The chemical problem at this site on UPF0235 protein C4532_01160, a bacterial protein, was to pair with a strand's exposed backbone and cover the hydrophobic side chains beside it while accommodating nearby charges. The binder was a nanobody, numbered here sequentially along its chain. All structures were predicted, and effects on binding were judged by computation rather than measured.

Target sequence: MAYLQGTEQGTVVNVRVQPRSSVNGVAGVADDCLKVRVNAPPIEGAANEACRELLAKAFGIGKARVEILSGSKSRTKRILLKNLDEGTASDRIARLLQEYRPKR

Starting nanobody: QVKLEESGGGSVQAGGSLRLSCAASGHTFSGGDVGWFRQVPGKEREGVARIRISSGSTWYADSVRDRFTISQDNAKNTVYLQMNSLKLEDTAIYYCTLMRRIGNTDSFVILVWGQGTQVTVSS

Structure prediction before any mutation:
Amino acid sequence: MAYLQGTEQGTVVNVRVQPRSSVNGVAGVADDCLKVRVNAPPIEGAANEACRELLAKAFGIGKARVEILSGSKSRTKRILLKNLDEGTASDRIARLLQEYRPKR
Amino acid sequence: QVKLEESGGGSVQAGGSLRLSCAASGHTFSGGDVGWFRQVPGKEREGVARIRISSGSTWYADSVRDRFTISQDNAKNTVYLQMNSLKLEDTAIYYCTLMRRIGNTDSFVILVWGQGTQVTVSS
């Protein structure tokens, strides 16, 4: 998947964040990014912390394993999921995104 | 694929009422949360109300508390937003969305958005 990249330290996720949202939510994939919305007060760092917590929940890992590598002041961020291999990361997010797909 | 269709928008004078509907096709709301968001042009979408289909539990933004009521009719696969005592600042495009909680957390997967319905409040 273009928005996930495996490394020796884990998996890097390209994330596009919409801050000041009314919900914390994963909103699909577009433009080689995982799209997310975060509900955080207008306090320095709050949106980044909400984003880390959301990704921890979405990928099923502890928040301490979620590290923002770049884009701390940007809506587009590169985020490391420490010690999570790309295959596992891909399976987890794909299952999460697929639960409401219609059957054919 | 799940599709959401909003209806019930329109023009109303301040103090008036409107009722919005969100109907799903292709899948039911079962197991999900349904939310209403609104967007004023040039601004970001903000959440207005949300209902958890399984329990009927509701959440409202402070700006609409006691004026708006979200409800469901599961037999018709439809969620409603009753908007009373409308104000000029309620003018926006209103969107319905289907969401699902991630485990038992307060975080969601946002699965689909409706196309939106315009609400215009005039004095």

In the starting model, CDR3 residues Phe108 and Ile110 made backbone hydrogen bonds along the target's Asn24 to Val26 stretch. The binder's Ile102 lay against the target's Lys57, Ala58 and Leu96, and its Val109 against Leu96 and Leu97. Framework residue Glu44 formed a salt bridge with the target's Arg75. Every mutation below was in the binder, and each candidate was compared with the best design so far.

The first candidate combined Ser30 to Pro, Gly32 to Thr and Val109 to Thr, and predicted affinity fell sharply. No reliable complex emerged. Ser30 had hydrogen-bonded through its backbone to the target's Tyr100, which Gly32 only grazed. Proline may have constrained CDR1, or Thr109 may have put a hydroxyl against the target's leucines.

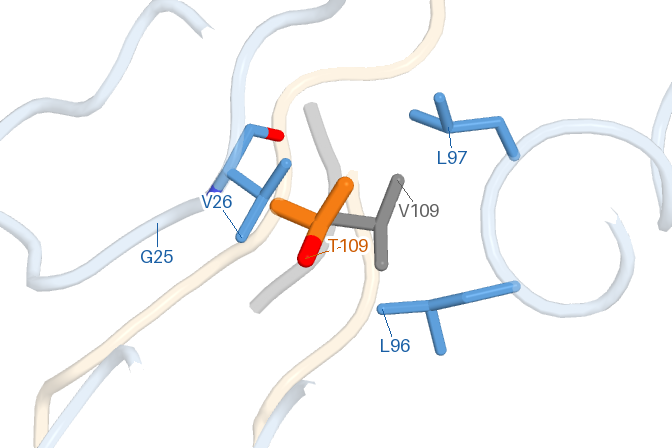
Val109 to Thr is overlaid on the earlier pose near the target's Leu96 and Leu97, with the old side chain gray, the new one orange and target residues blue. Dashes in these pictures mark polar contacts in a single prediction; the text follows the consensus of the predictions, so the two can differ.

Met99 to Leu, Thr105 to Tyr and Val109 to Phe were together predicted to destabilize the complex severely. The binding mode became uncertain. Met99 had hardly reached the target's Val23, while Thr105 had rested on its Lys57. An aromatic ring at 105 or 109 might have been too bulky, though neither was tested alone.

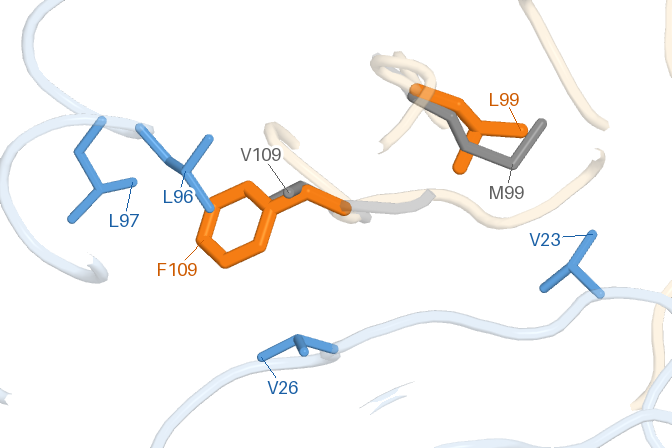
Val109 to Phe and Met99 to Leu are shown with the target's Val23, Val26, Leu96 and Leu97.

With Gly26 to Leu, Thr105 to Ile and Ile110 to Val, predicted binding was greatly reduced. The model gave no dependable placement. Ile110 had covered the target's Ala27 and Arg37, and valine would offer less surface. However, Thr105 also lost its hydroxyl, and Gly26, which had no stable contact, may have helped shape CDR1.

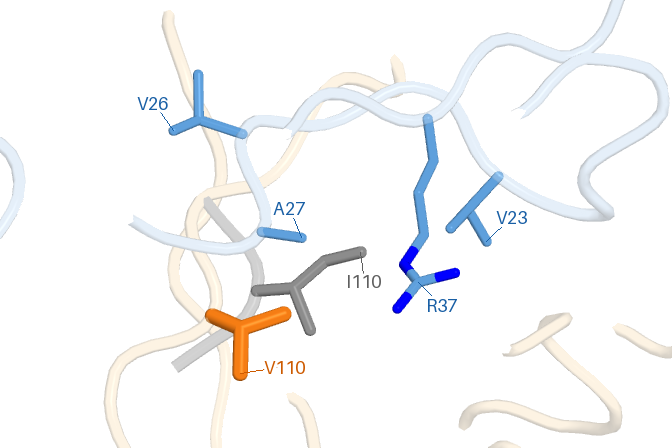
Ile110 to Val is shown with the target's Val23, Val26, Ala27 and Arg37.

Ile102 to Phe was paired with Leu111 to Ile, and predicted affinity rose. Phe102 kept the contacts with the target's Lys57, Ala58 and Leu96 and also reached Val26 and Leu54, while Ile111 met the target's Tyr100 as leucine had. Fuller occupation of a hydrophobic pocket was a plausible explanation, although the mutations were not separated. Both were carried forward.

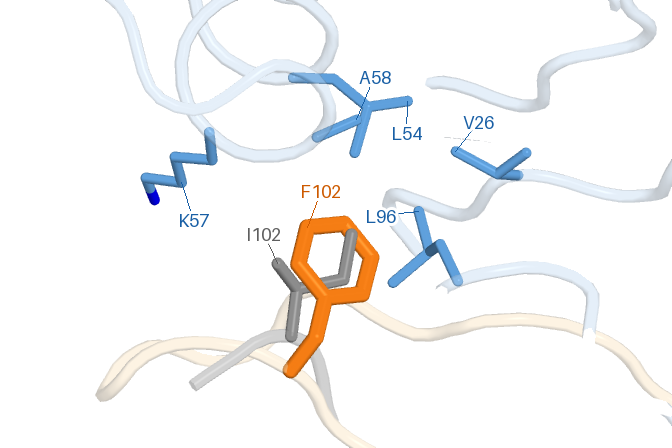
Ile102 to Phe is shown among the target's Val26, Leu54, Lys57, Ala58 and Leu96.

Thr28 to Phe left predicted binding essentially unchanged. Either side chain merely brushed the target's Tyr100, so the ring apparently found little to cover. Elsewhere, the binder's Trp59 gained contact with the target's Ser22, and its His27 lost contact with the target's Pro102. The mutation was not kept.

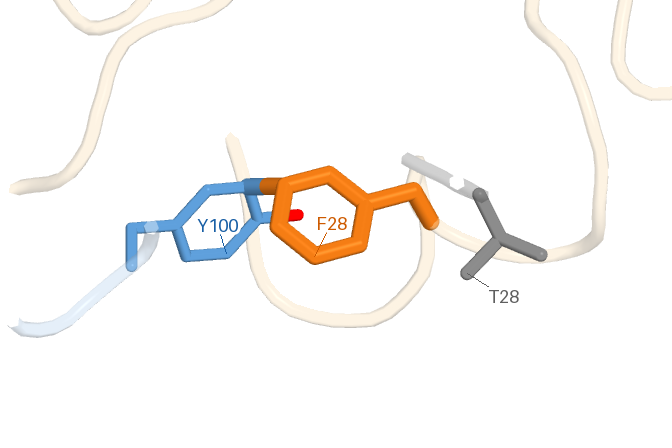
Thr28 to Phe is shown beside the target's Tyr100.

Ile110 to Arg caused a steep fall in predicted affinity. The complex could no longer be modelled with confidence. Isoleucine had sat against the target's Ala27 while its backbone paired with Val26. Arginine probably suited this spot poorly because it brought positive charge to a hydrophobic surface beside the target's Arg37.

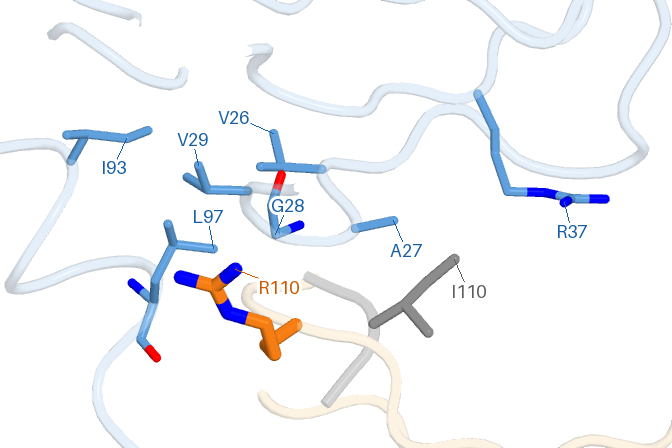
Ile110 to Arg is overlaid on the earlier pose near the target's Val26, Ala27 and Arg37.

The next candidate carried His27 to Asp, Phe102 to Glu and Phe108 to Asn, and predicted binding was much reduced. No convincing arrangement remained. His27 had touched the target's Pro102, and Phe108 its Val23. Replacing both phenylalanines with polar residues would remove hydrophobic cover and could bury a carboxylate, but the blame could not be apportioned.

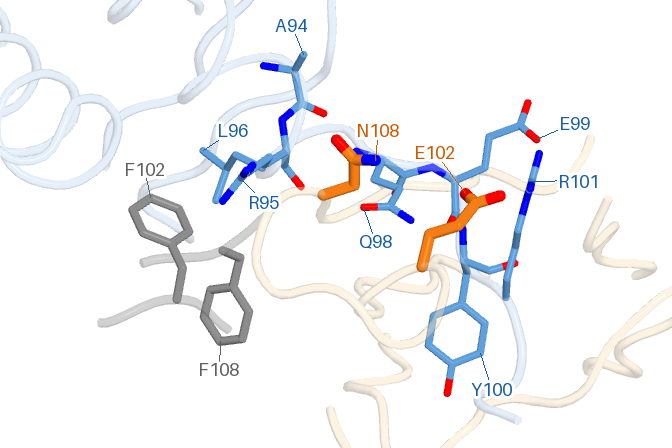
Phe102 to Glu and Phe108 to Asn are overlaid on the earlier pose, with the target's Arg95, Leu96 and Tyr100 among the residues drawn.

Phe102 to Tyr was predicted to destabilize the complex strongly. Adding just a hydroxyl left the binder without a trustworthy pose. The pocket lined by the target's Val26, Leu54, Ala58 and Leu96 presumably offered that group too little room or no hydrogen-bonding partner.

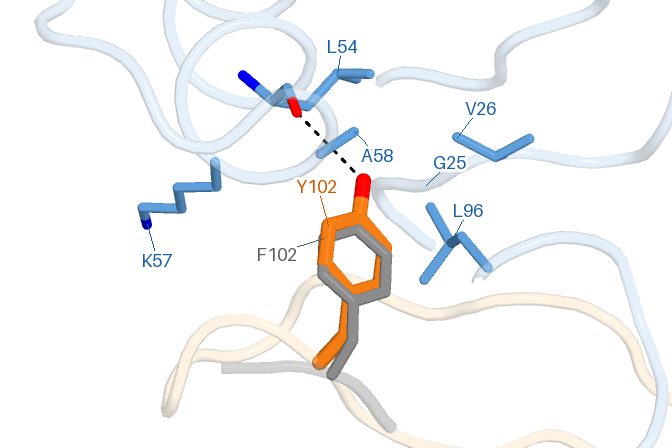
Phe102 to Tyr is shown with the target's Val26, Leu54, Lys57, Ala58 and Leu96.

Predicted affinity held about level after Val109 to Leu. Leucine exchanged contact with the target's Leu96 for Val26 and Leu97. The binder's Trp59 gained the Ser22 contact, while its Arg100 lost a hydrogen bond to the backbone of the target's Leu96. These shifts may have offset one another, and valine stayed.

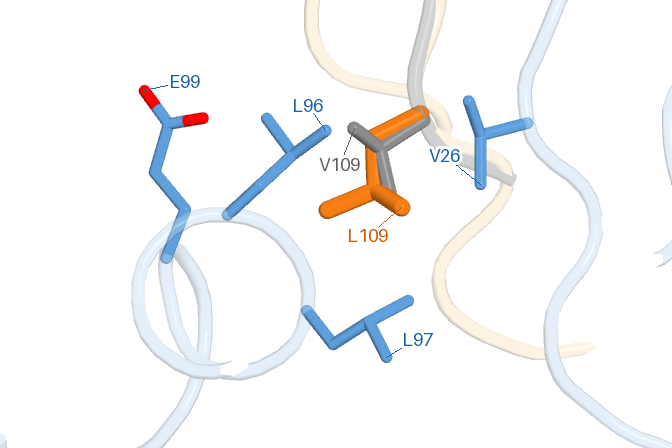
Val109 to Leu is shown with the target's Val26, Leu96, Leu97 and Glu99.

Thr105 to Asn improved predicted binding and was retained. Threonine had touched and hydrogen-bonded to the target's Lys57, whereas asparagine made no persistent contact. Instead, the binder's Asp106 formed a salt bridge with that lysine, its Arg45 gained a backbone hydrogen bond to the target's Gln18, and its Trp59 met Ser22. The benefit seemed indirect, perhaps from freeing the lysine for a charged partner.

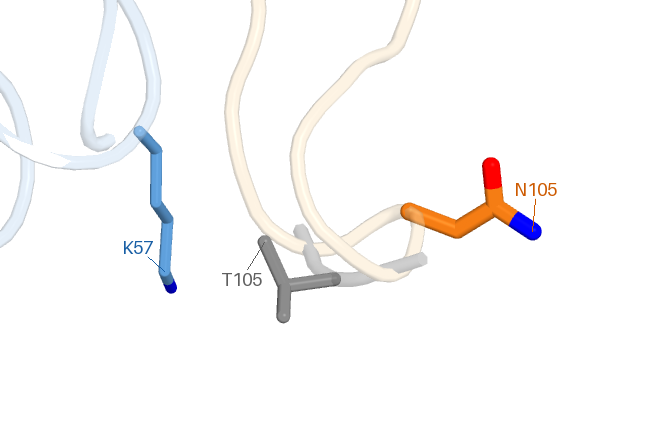
Thr105 to Asn is shown beside the target's Lys57.

When Ser30 to Arg accompanied Arg100 to Glu, predicted affinity fell heavily. Both new side chains lay against the target's Tyr100, where Ser30 had by then made no lasting contact. The binder's Arg100 had donated a hydrogen bond to the backbone of the target's Leu96, which glutamate could not replace. That bond had been lost without penalty in the Val109 to Leu candidate, so the new negative charge near the target's Glu99, or Arg30 itself, may have mattered more.

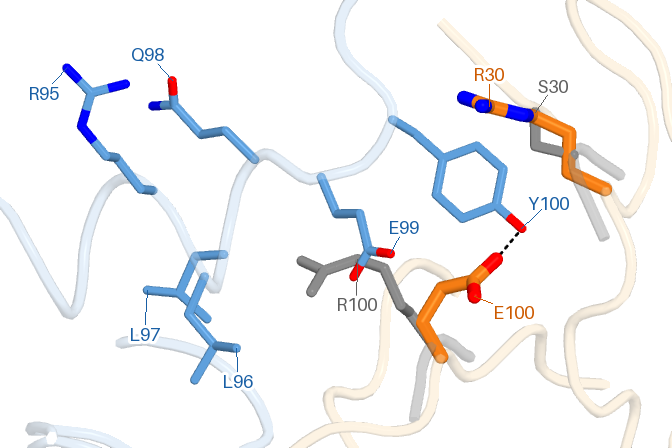
Arg100 to Glu and Ser30 to Arg are shown with the target's Arg95 through Tyr100.

Ile110 to Phe was predicted to stabilize the complex, and it entered the best design so far. Phenylalanine preserved the backbone pairing with the target's Val26 and the contact with Ala27, and added Val23 and Arg37. A broad, uncharged ring probably covered this surface better, and could lie along the arginine without repelling it.

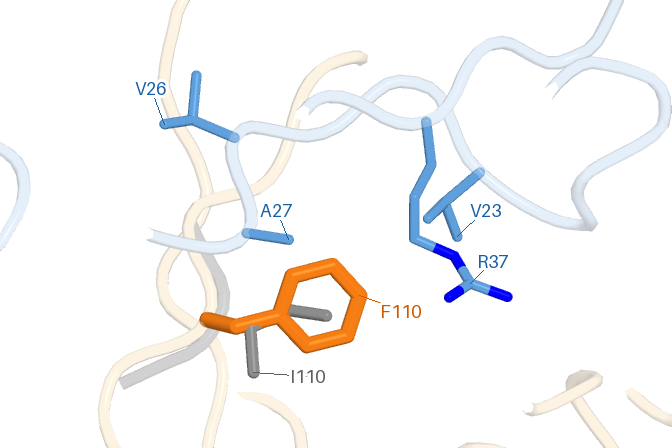
Ile110 to Phe is shown with the target's Val23, Val26, Ala27 and Arg37.

Combining Phe108 to Ile with Val109 to Glu greatly reduced predicted binding. The binder's position became unreliable. Glutamate would put charge where valine had met the target's Leu96 and Leu97, while isoleucine would remove the ring from its Val23. Either could have unsettled the strand pairing.

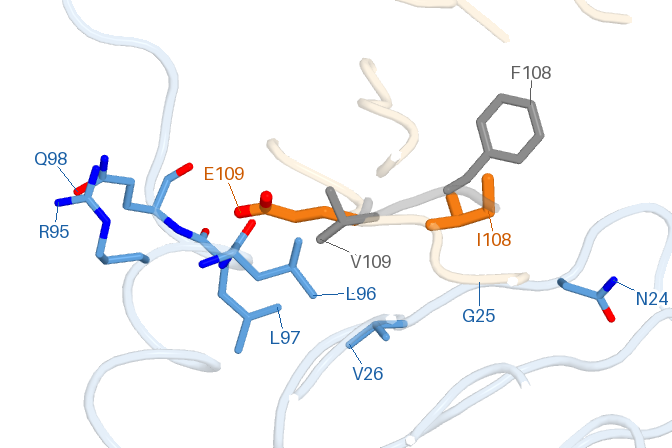
Phe108 to Ile and Val109 to Glu are overlaid on the earlier pose near the target's Asn24, Val26, Leu96 and Leu97.

After Phe102 to Thr, predicted affinity dropped steeply. No credible complex was obtained. Threonine was probably too short and polar to span the pocket from the target's Val26 and Leu54 to Leu96. Together with the tyrosine result, this suggested that the pocket selected for both fit and nonpolar character.

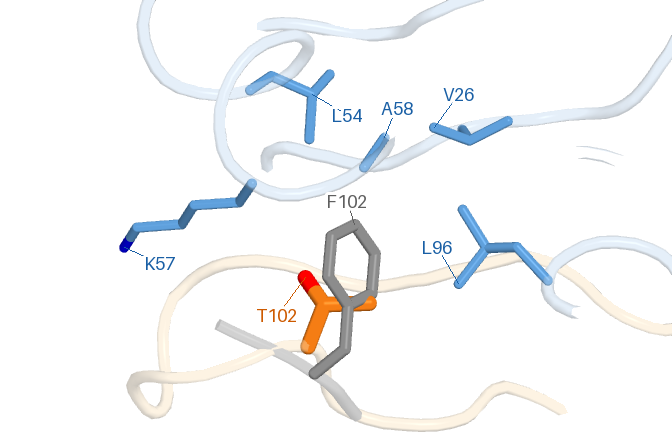
Phe102 to Thr is shown with the target's Val26, Leu54, Lys57, Ala58 and Leu96.

His27 to Asp, Arg50 to Tyr and Phe108 to Asn were jointly predicted to destabilize the complex badly. The pose was again uncertain. His27 had contacted the target's Tyr100 and Pro102, whereas Arg50 had only skimmed its Ser22 and Val23. Losing Phe108's cover of Val23 was a possible cause, but that mutation never appeared without His27 to Asp.

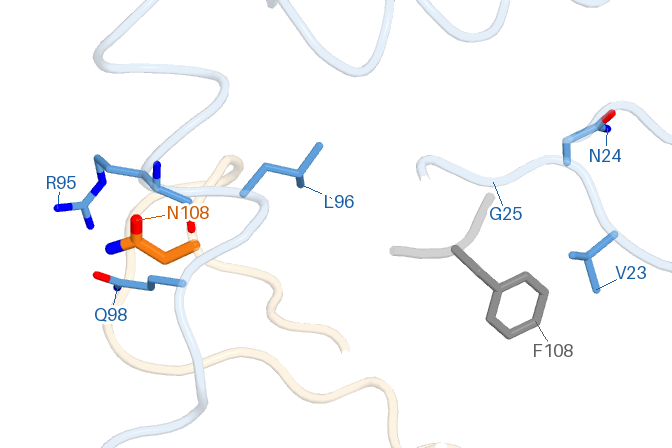
Phe108 to Asn is overlaid on the earlier pose near the target's Val23, Asn24 and Gly25.

With Leu98 to His, Ile111 to Leu and Val112 to Thr, predicted affinity rose, and all were kept. Restoring leucine at 111 moved its contact from the target's Glu99 to Gln98. Binder positions 98 and 112 made no consistent target contact before or after, so the contacts did little to explain the gain.

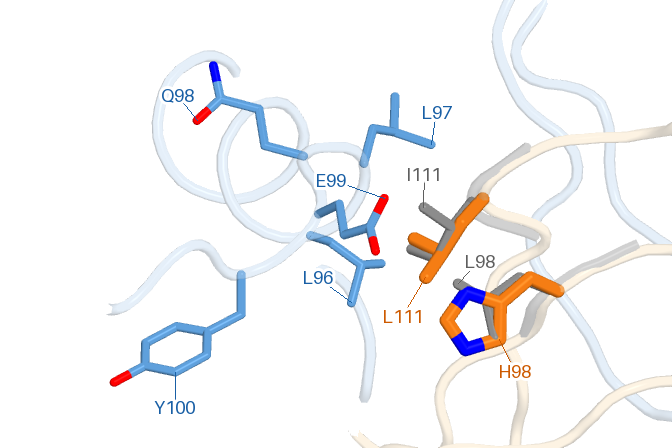
Ile111 to Leu and Leu98 to His are shown with the target's Leu96 through Tyr100.

That candidate was the best overall, with a confidently modelled interface and predicted binding far better than at the start. It retained Ile102 to Phe, Thr105 to Asn, Ile110 to Phe, Leu98 to His and Val112 to Thr.

Final nanobody: QVKLEESGGGSVQAGGSLRLSCAASGHTFSGGDVGWFRQVPGKEREGVARIRISSGSTWYADSVRDRFTISQDNAKNTVYLQMNSLKLEDTAIYYCTHMRRFGNNDSFVFLTWGQGTQVTVSS

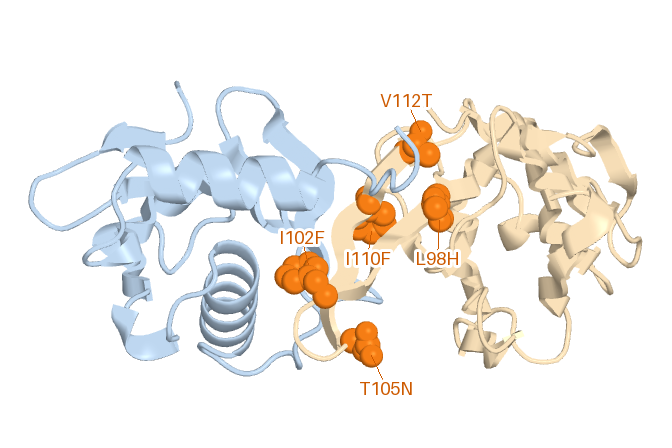
The final complex is shown with the target pale blue, the binder pale orange and side chains differing from the start as orange spheres.

For this target, the predictions favored a CDR3 that paired its backbone with the target's Asn24 and Val26 and presented nonpolar side chains around that pairing. The clearest preferences were phenylalanine at binder position 102, in the pocket by the target's Leu54 and Leu96, and at 110, across its Val23, Ala27 and Arg37. Valine or leucine suited 109, and Phe108 appeared worth keeping, although it was never changed alone. At the polar rim, the favored arrangement had Asn105 leaving the target's Lys57 to the binder's Asp106, with Arg100 and the framework's Glu44 and Arg45 preserved. The predictions argued against tyrosine or threonine at 102 and arginine at 110 and, less directly, against polar residues at 108 or 109 and negative charge at binder position 100.